# Mutating a minibinder against an Archaeoglobaceae MoaD family protein

The target was a MoaD family protein from Archaeoglobaceae.

Target sequence: MIKVKFPSVFTQITKERKVEVENVKTVKELLDKLFERYPQLKERLIKDGEVTPFINIFVNGEDIRHLKGLDTELKDGDEVTFIPAISGG

Starting binder: SLEELFAKGEKVAKEFNKADADPNVSHELMDRLYDDMADYYIDVIGYLYSLAPDEEKMSPEHRAIYRKVQRQEYEMMLDRARRLARRRRQ

Here is the predicted structure of the unmutated complex.
């Protein structure tokens, strides 16, 4: 069971601040399940086939760029948070 | 109304600051207060989007509020991330 928390701008799409996702072993697999459930979220996160640099992904408070990126492994009870970069600020 | 939302946000922020200053605060209380702050940000941003489809279409007053709230949310999310990482190392 992976706990996912969305920023306020994503809740316009998901209609939920928090969801739980099962049976995922990596951040990549988590994203695939989230995009299946929320197709419009893919348009916000994926640009030109890659995760947009304007969204940061954290696992248990660690930015996945400091881990294994999309290959970062997920364990039961892990918390995944999406943190949008602030433009213009 | 924005007045009602800001009153909610002020109340939640006051409780958060009190708990954050307590070195013995429970993880459960802090997690609840982060959730309350997140709900506040969602409510304000949702209200603004009910009035305009995007930031460019907002009035100057509403755009200023939008930017301020987004910055507050960003800082809160980073603060929570640092707290979670510290919690995991211990």
């Amino acid at each position: 069971m992976i706990k996912v928390k969305f920023p306020s701008v994503f809740t316009q799409i998901t209609k939920e601040r928090k969801v739980e996702v099962e049976n995922v072993k990596t951040v990549k697999e988590l994203l695939d399940k989230l995009f299946e459930r929320y197709p419009q979220l893919k348009e916000r996160l994926i640009k030109d086939g890659e995760v947009t640099p304007f969204i940061n992904i954290f696992v248990n408070g660690e930015d996945i760029r400091h881990l294994k990126g999309l290959d970062t492994e997920l364990k039961d009870g892990d918390e995944v948070t999406f943190i949008p970069a602030i433009s213009g600020g | 109304s924005l007045e009602e939302l800001f009153a909610k946000g002020e109340k939640v922020a006051k409780e958060f600051n009190k708990a954050d200053a307590d070195p013995n605060v429970s993880h459960e209380l802090m997690d609840r207060l982060y959730d309350d702050m997140a709900d506040y940000y969602i409510d304000v941003i949702g209200y603004l989007y009910s009035l305009a489809p995007d930031e460019e279409k907002m009035s100057p007053e509403h755009r200023a509020i939008y930017r301020k709230v987004q910055r507050q949310e960003y800082e809160m999310m980073l603060d929570r991330a640092r707290r979670l990482a510290r919690r995991r190392r211990q």

All structures and binding outcomes below were computed, and none was measured.

## 1. Binder positions 42, 80 and 88

The first mutant combined Ile42 to Leu, Arg80 to Lys and Arg88 to Phe. In helix 2, Ile42 lay against target Ser8, Thr11 and Arg17. In helix 3, Arg80 formed a salt bridge with target Glu79, near the similarly charged Lys5, while Arg88 touched target Asn60 and hydrogen-bonded to the Gly77 backbone.

According to the structural model, these mutations greatly decreased binding. Leu42 no longer reached Arg17, Lys80 lost the salt bridge but stayed near Lys5, and Phe88 lost the hydrogen bond. Any of these losses could have contributed, and the starting binder remained the parent sequence.

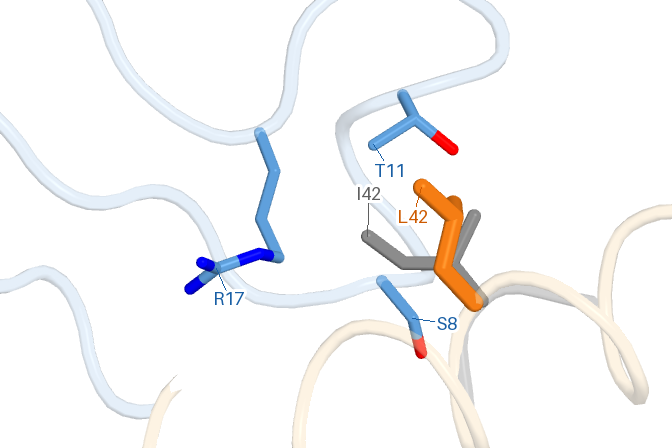
Binder Ile42 to Leu beside target Ser8, Thr11 and Arg17, with the old side chain gray, the new one orange and target residues blue. In every panel, a dashed line is a polar contact in that particular model; only those that persist from model to model count as bonds in the text.

## 2. Binder position 74

Tyr74 to Glu replaced a helix 3 aromatic that rested on target Ile83 and Ile86.

This mutant's predicted grip was tighter than before, and it became the parent sequence. Glu74 lay along target Pro84 through Ser87, hydrogen-bonding to the Ile86 and Ser87 backbone and to the Ser87 side chain. A carboxylate can accept hydrogen bonds from exposed backbone amides, which probably suited this loop better than a bulky ring did.

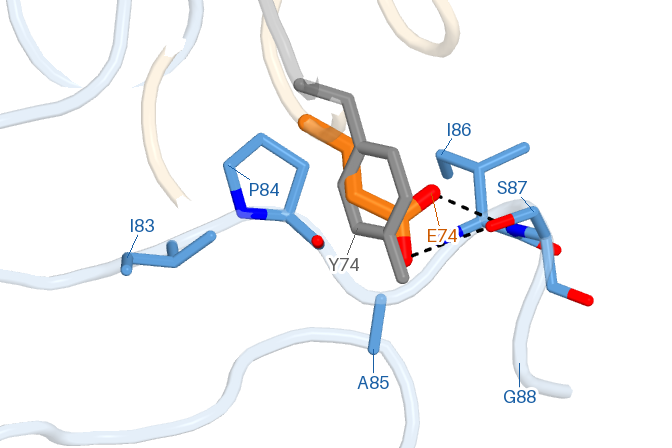
Binder Tyr74 to Glu beside target Ile83 through Gly88.

## 3. Binder position 73

Glu73 to Met altered a helix 3 residue that touched target Pro7, Ser8 and Pro84 and hydrogen-bonded to both the backbone and side chain of Ser8.

Modelling suggested that the mutation might render the binder far less potent than the parent sequence, and it was dropped. No reliable bound arrangement emerged. Methionine offers similar reach without the carboxylate, so the hydrogen bonds to Ser8 were probably an anchor.

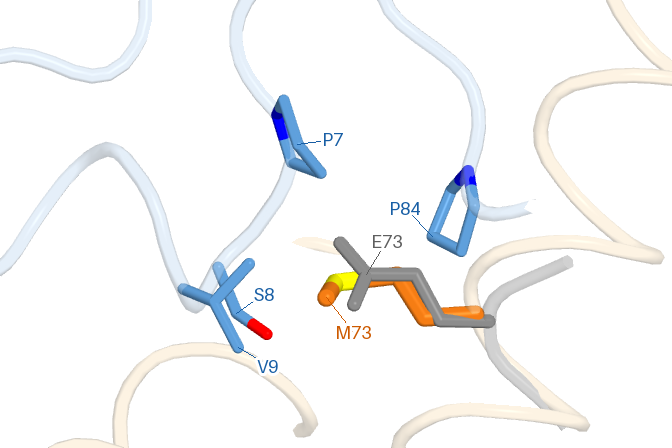
Binder Glu73 to Met, overlaid on the earlier pose, beside target Pro7, Ser8, Val9 and Pro84.

## 4. Binder positions 32, 35 and 43

Arg32 to Glu, Asp35 to Asn and Asp43 to Glu all fell in helix 2. Only Asp35 made steady contact, forming salt bridges with target Arg17 and Lys18.

Once these were in the sequence, predicted affinity was about the same, so the parent sequence stayed. Asn35 exchanged the salt bridges for a hydrogen bond to Arg17, and the other two positions still made no lasting contact. A neutral polar group seemed adequate here.

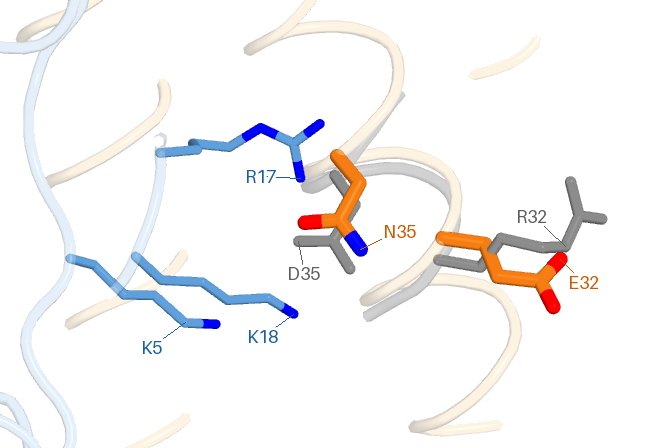
Binder Asp35 to Asn and Arg32 to Glu, with target Lys5, Arg17 and Lys18.

## 5. Binder positions 73, 77 and 88

This mutant carried Glu73 to Gln, Met77 to Gln and Arg88 to Leu. Glu73 hydrogen-bonded to target Ser8, Met77 rested on target Pro7 and Ile83, and Arg88 touched target Asn60 and now paired with Asp78.

In the model, the combination sharply decreased binding and was discarded. The binder could not be placed with confidence. Neutralizing the anchor, putting an amide on a hydrophobic patch and removing a salt bridge were all plausible, inseparable causes.

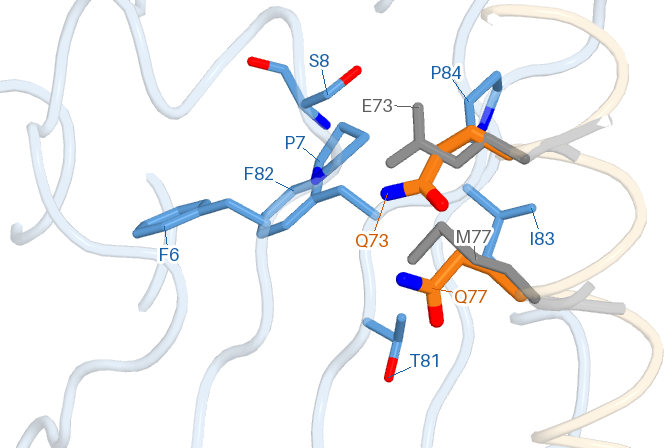
Binder Met77 to Gln and Glu73 to Gln, overlaid on the earlier pose, near target Phe6 through Ser8 and Thr81 through Pro84.

## 6. Binder positions 10, 42 and 70

Glu10 to Arg, Ile42 to Val and Gln70 to Val changed one residue in each helix. Glu10 had no steady target contact, Ile42 touched target Ser8, Thr11 and Arg17, and Gln70 touched target Ile86.

The computed grip was tighter than before, making this mutant the parent sequence. Arg10 stayed off the interface, Val42 kept its predecessor's partners, and Val70 met both Pro84 and Ile86, although binder Glu74 stopped packing against Ile86. Valine's compact hydrocarbon may have suited those nonpolar residues, but no mutation could be credited alone.

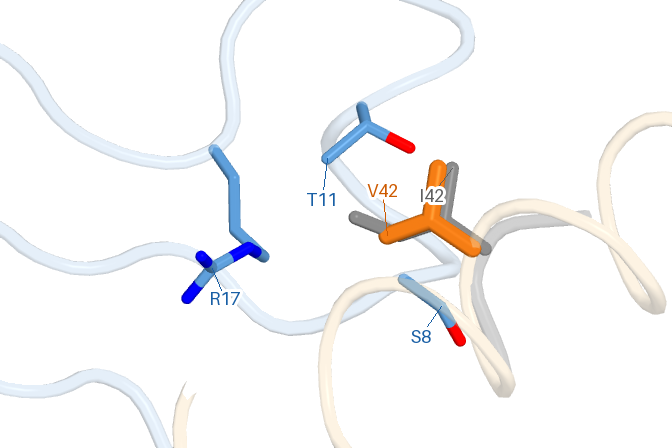
Binder Ile42 to Val beside target Ser8, Thr11 and Arg17.

## 7. Binder positions 38, 78 and 88

Ala38 to Lys in helix 2 accompanied Leu78 to Val and Arg88 to Lys in helix 3. Ala38 sat against target Arg17, Leu78 against target Phe58 and Ile83, and Arg88 against target Asn60 while pairing with Asp78.

The prediction suggested a far less potent binder, and the mutant was rejected. Lys38 turned to target Pro7 and the Phe6 backbone, Val78 lost Phe58, and Lys88 hydrogen-bonded to Asn60 but lost its salt bridge. Binder Glu74 also lost its hydrogen bond to target Ile86. The new contacts apparently could not compensate.

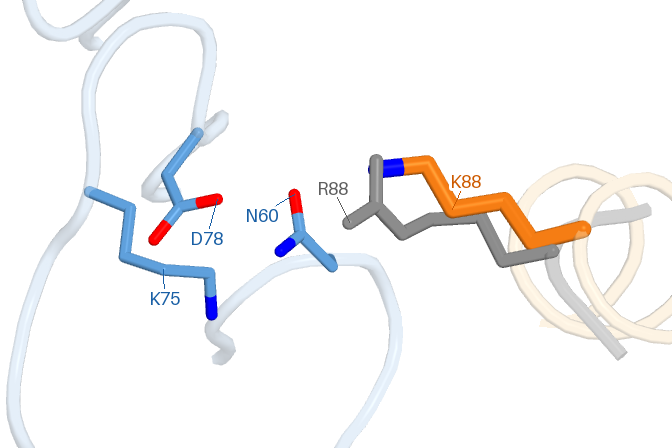
Binder Arg88 to Lys beside target Asn60, Lys75 and Asp78.

## 8. Binder position 45

Ile45 to Val shortened a helix 2 side chain that leaned on target Ser8.

With valine in place, modelled affinity was essentially unchanged, and the parent sequence was kept. Val45 still reached Ser8, suggesting that isoleucine's extra carbon added little.

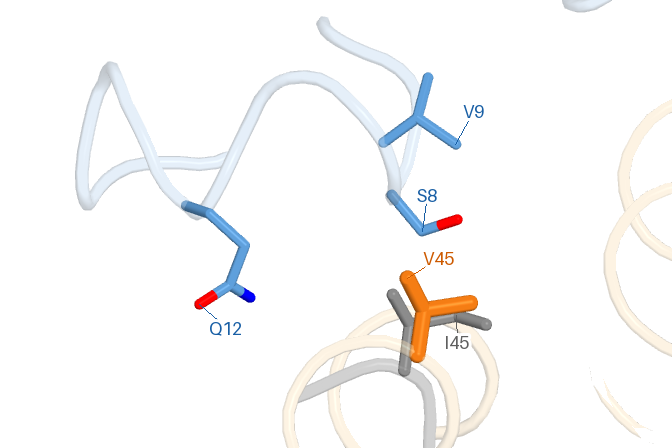
Binder Ile45 to Val beside target Ser8, Val9 and Gln12.

## 9. Binder position 86

Arg86 to Ala removed a helix 3 charge with no steady target partner.

According to the model, binding was largely unaffected, and the mutation was not retained. Ala86 likewise made no lasting contact, which probably explained the tolerance.

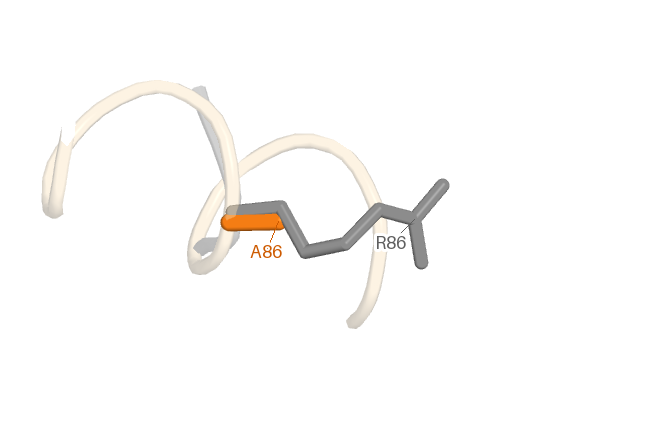
Binder Arg86 to Ala, with no target residue close enough to draw.

## 10. Binder positions 45, 54 and 59

Ile45 to Val returned alongside Asp54 to Glu and Ser59 to Thr. Ile45 touched target Ser8, while the other two sat in a binder loop off the interface.

The predicted grip was neither appreciably tighter nor looser, so the parent sequence stood. Val45 again met Ser8, and the conservative loop mutations found no target partners.

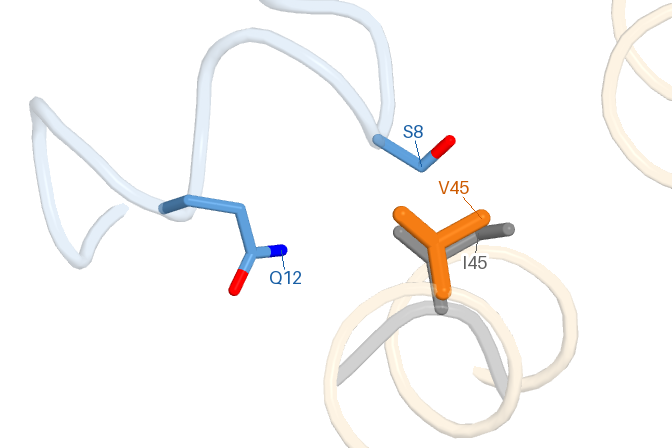
Binder Ile45 to Val beside target Ser8 and Gln12.

## 11. Binder position 41

Tyr41 to Phe removed the hydroxyl from a helix 2 ring that only grazed target Ser8.

The model suggested a binder about as potent as the parent sequence, which was kept. Phe41 brushed Ser8 just as lightly, so the hydroxyl seemed dispensable.

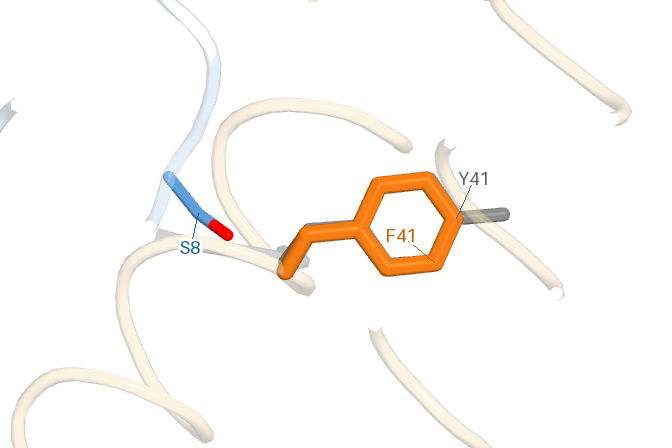
Binder Tyr41 to Phe beside target Ser8.

## 12. Binder positions 38, 41 and 66

This mutant combined Ala38 to Gln, Tyr41 to Phe and Tyr66 to Phe. Ala38 touched target Arg17, Tyr41 skimmed target Ser8, and Tyr66 in helix 3 rested on target Val9.

Once these were introduced, computed affinity was much the same, and none was adopted. Each kept its partner, suggesting that position 38 had room for glutamine and position 66 needed no hydroxyl. Binder Arg80 lost its salt bridge to target Glu79 without evident cost.

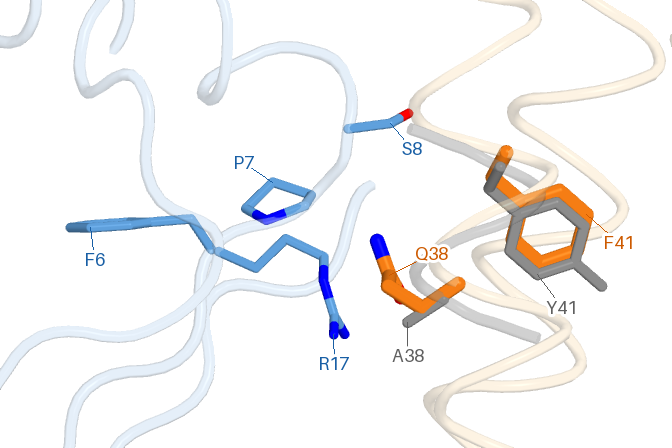
Binder Ala38 to Gln and Tyr41 to Phe, with target Phe6, Pro7, Ser8 and Arg17.

## 13. Binder positions 74, 88 and 89

Glu74 to Asp, Arg88 to His and Arg89 to Lys all lay in helix 3. Glu74 touched target Pro84 and Ala85 and hydrogen-bonded to the Ile86 backbone. Arg88 and Arg89 paired with target Asp78 and Glu62, respectively.

In the structural model, these mutations decreased binding, and the parent sequence stayed. Asp74 touched Pro84 and Ile86 without the hydrogen bond, both salt bridges disappeared, and binder Val70 lost its contacts. The shorter side chains may have lacked the necessary reach.

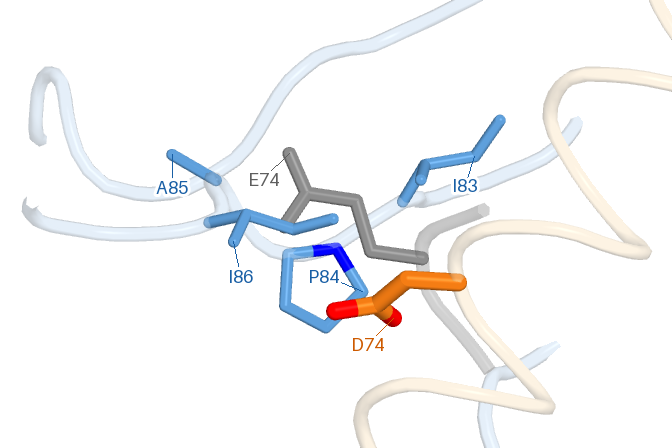
Binder Glu74 to Asp beside target Ile83 through Ile86.

## 14. Binder positions 49, 74 and 77

Tyr49 to Leu joined Glu74 to Leu and Met77 to Val. Tyr49 in helix 2 lay on target Gln12, Glu74 held the backbone of target Ile86, and Met77 spanned target Pro7 and Ile83.

The expected grip was far looser, and the mutant was set aside. No dependable complex was predicted. Leucine's side chain cannot hydrogen-bond and valine lacks methionine's length, but the individual costs remained unknown.

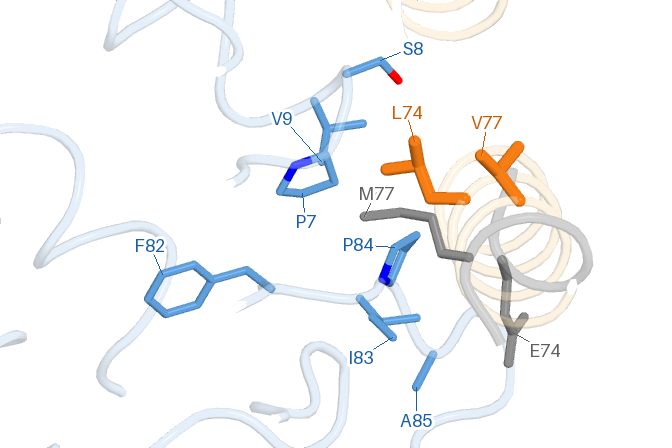
Binder Glu74 to Leu and Met77 to Val, overlaid on the earlier pose, near target Pro7 through Val9 and Phe82 through Ala85.

## 15. Binder position 4

Glu4 to Lys reversed a helix 1 charge that had no steady target contact.

The prediction left the binder about equally potent, and the parent sequence was retained. Lys4 also stayed clear of the target, probably too distant for its charge to matter.

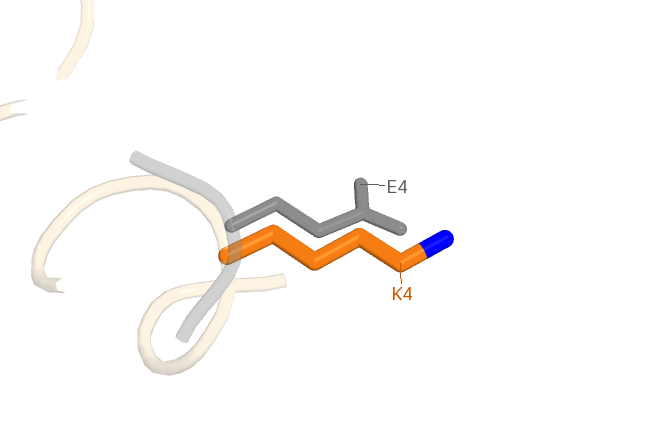
Binder Glu4 to Lys, with no target residue within drawing range.

## 16. Binder positions 77, 84 and 89

Met77 to Ile, Leu84 to Gln and Arg89 to Lys changed helix 3. Met77 touched target Pro7 and Ile83, Leu84 touched target Asn60, and Arg89 paired with target Glu62.

With these in the sequence, predicted affinity was much lower, and they were dropped. Ile77 kept Ile83 but lost Pro7, Gln84 only brushed target Lys5 and Glu79, and Lys89 had no steady partner. Binder Glu74 and Arg80 also lost their hydrogen bond and salt bridge, respectively. Methionine's flexible, unbranched chain may have fitted best, though the accompanying mutations left this uncertain.

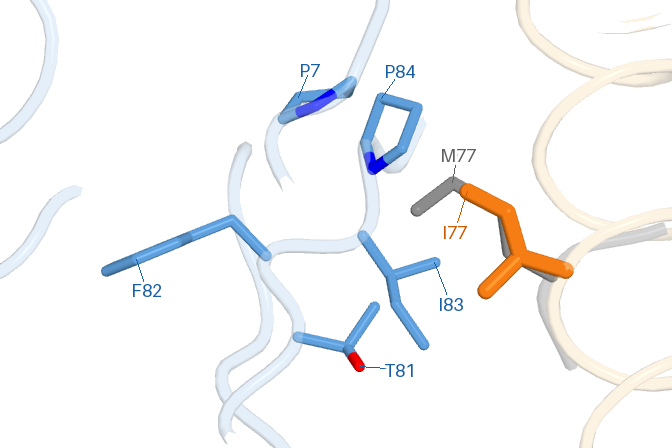
Binder Met77 to Ile beside target Pro7 and Thr81 through Pro84.

## 17. Binder position 49

Tyr49 to Met replaced the helix 2 ring lying against target Gln12.

According to the model, binding was essentially unaffected, and the parent sequence stayed. Met49 kept the Gln12 contact, so an aromatic ring appeared unnecessary.

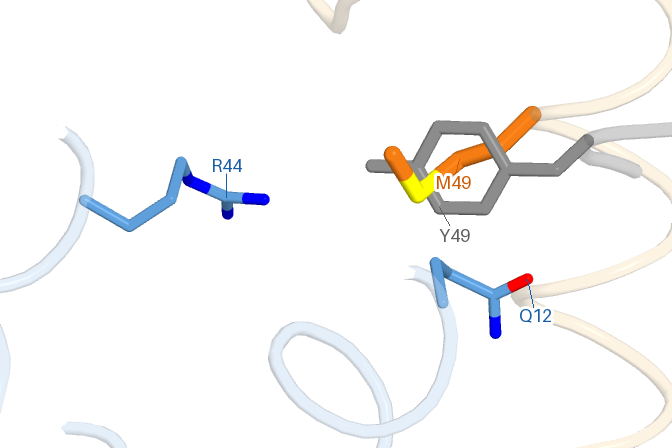
Binder Tyr49 to Met beside target Gln12 and Arg44.

## The resulting binder

The best design was mutant 6, carrying Glu10 to Arg, Ile42 to Val, Gln70 to Val and Tyr74 to Glu. It was predicted to bind far better than the starting binder, with a confidently modelled interface.

Final binder: SLEELFAKGRKVAKEFNKADADPNVSHELMDRLYDDMADYYVDVIGYLYSLAPDEEKMSPEHRAIYRKVVRQEEEMMLDRARRLARRRRQ

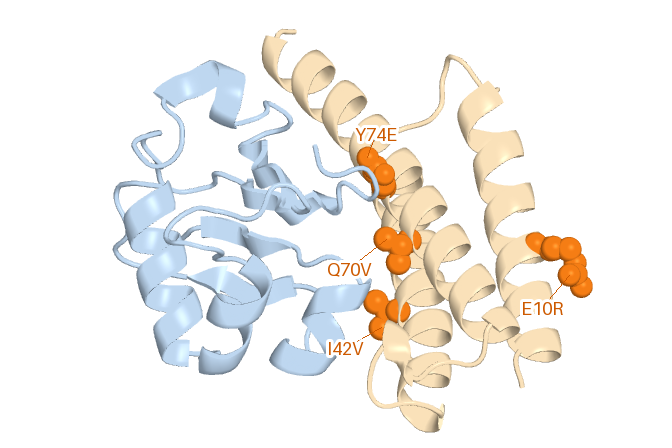
The final complex, with the target pale blue, the binder pale orange and the side chains that differ from the start as orange spheres.

## What the target wanted

The predictions favored two glutamates on binder helix 3: Glu73 hydrogen-bonding to target Ser8, and Glu74 to the target Ile86 backbone. Each was supported by a single mutation. Around them, the models favored nonpolar side chains, with Met77 spanning target Pro7 and Ile83, Leu78 on Phe58 and Ile83, and Val70 on Pro84 and Ile86. Binder Arg88 and Arg89 supplied long, positive partners for target Asp78 and Glu62, and Val42 fitted against target Ser8, Thr11 and Arg17. These latter preferences were less certain because they came from combined mutations.

Binder positions 35, 41, 45, 49 and 66 tolerated the replacements that kept a contact, while mutations away from the interface made little predicted difference when tested without interface changes. The predictions argued against removing the carboxylate at 73 or restoring tyrosine at 74 and, more tentatively, against shortening Glu74, putting a polar or branched residue at 77, or replacing Arg88 and Arg89.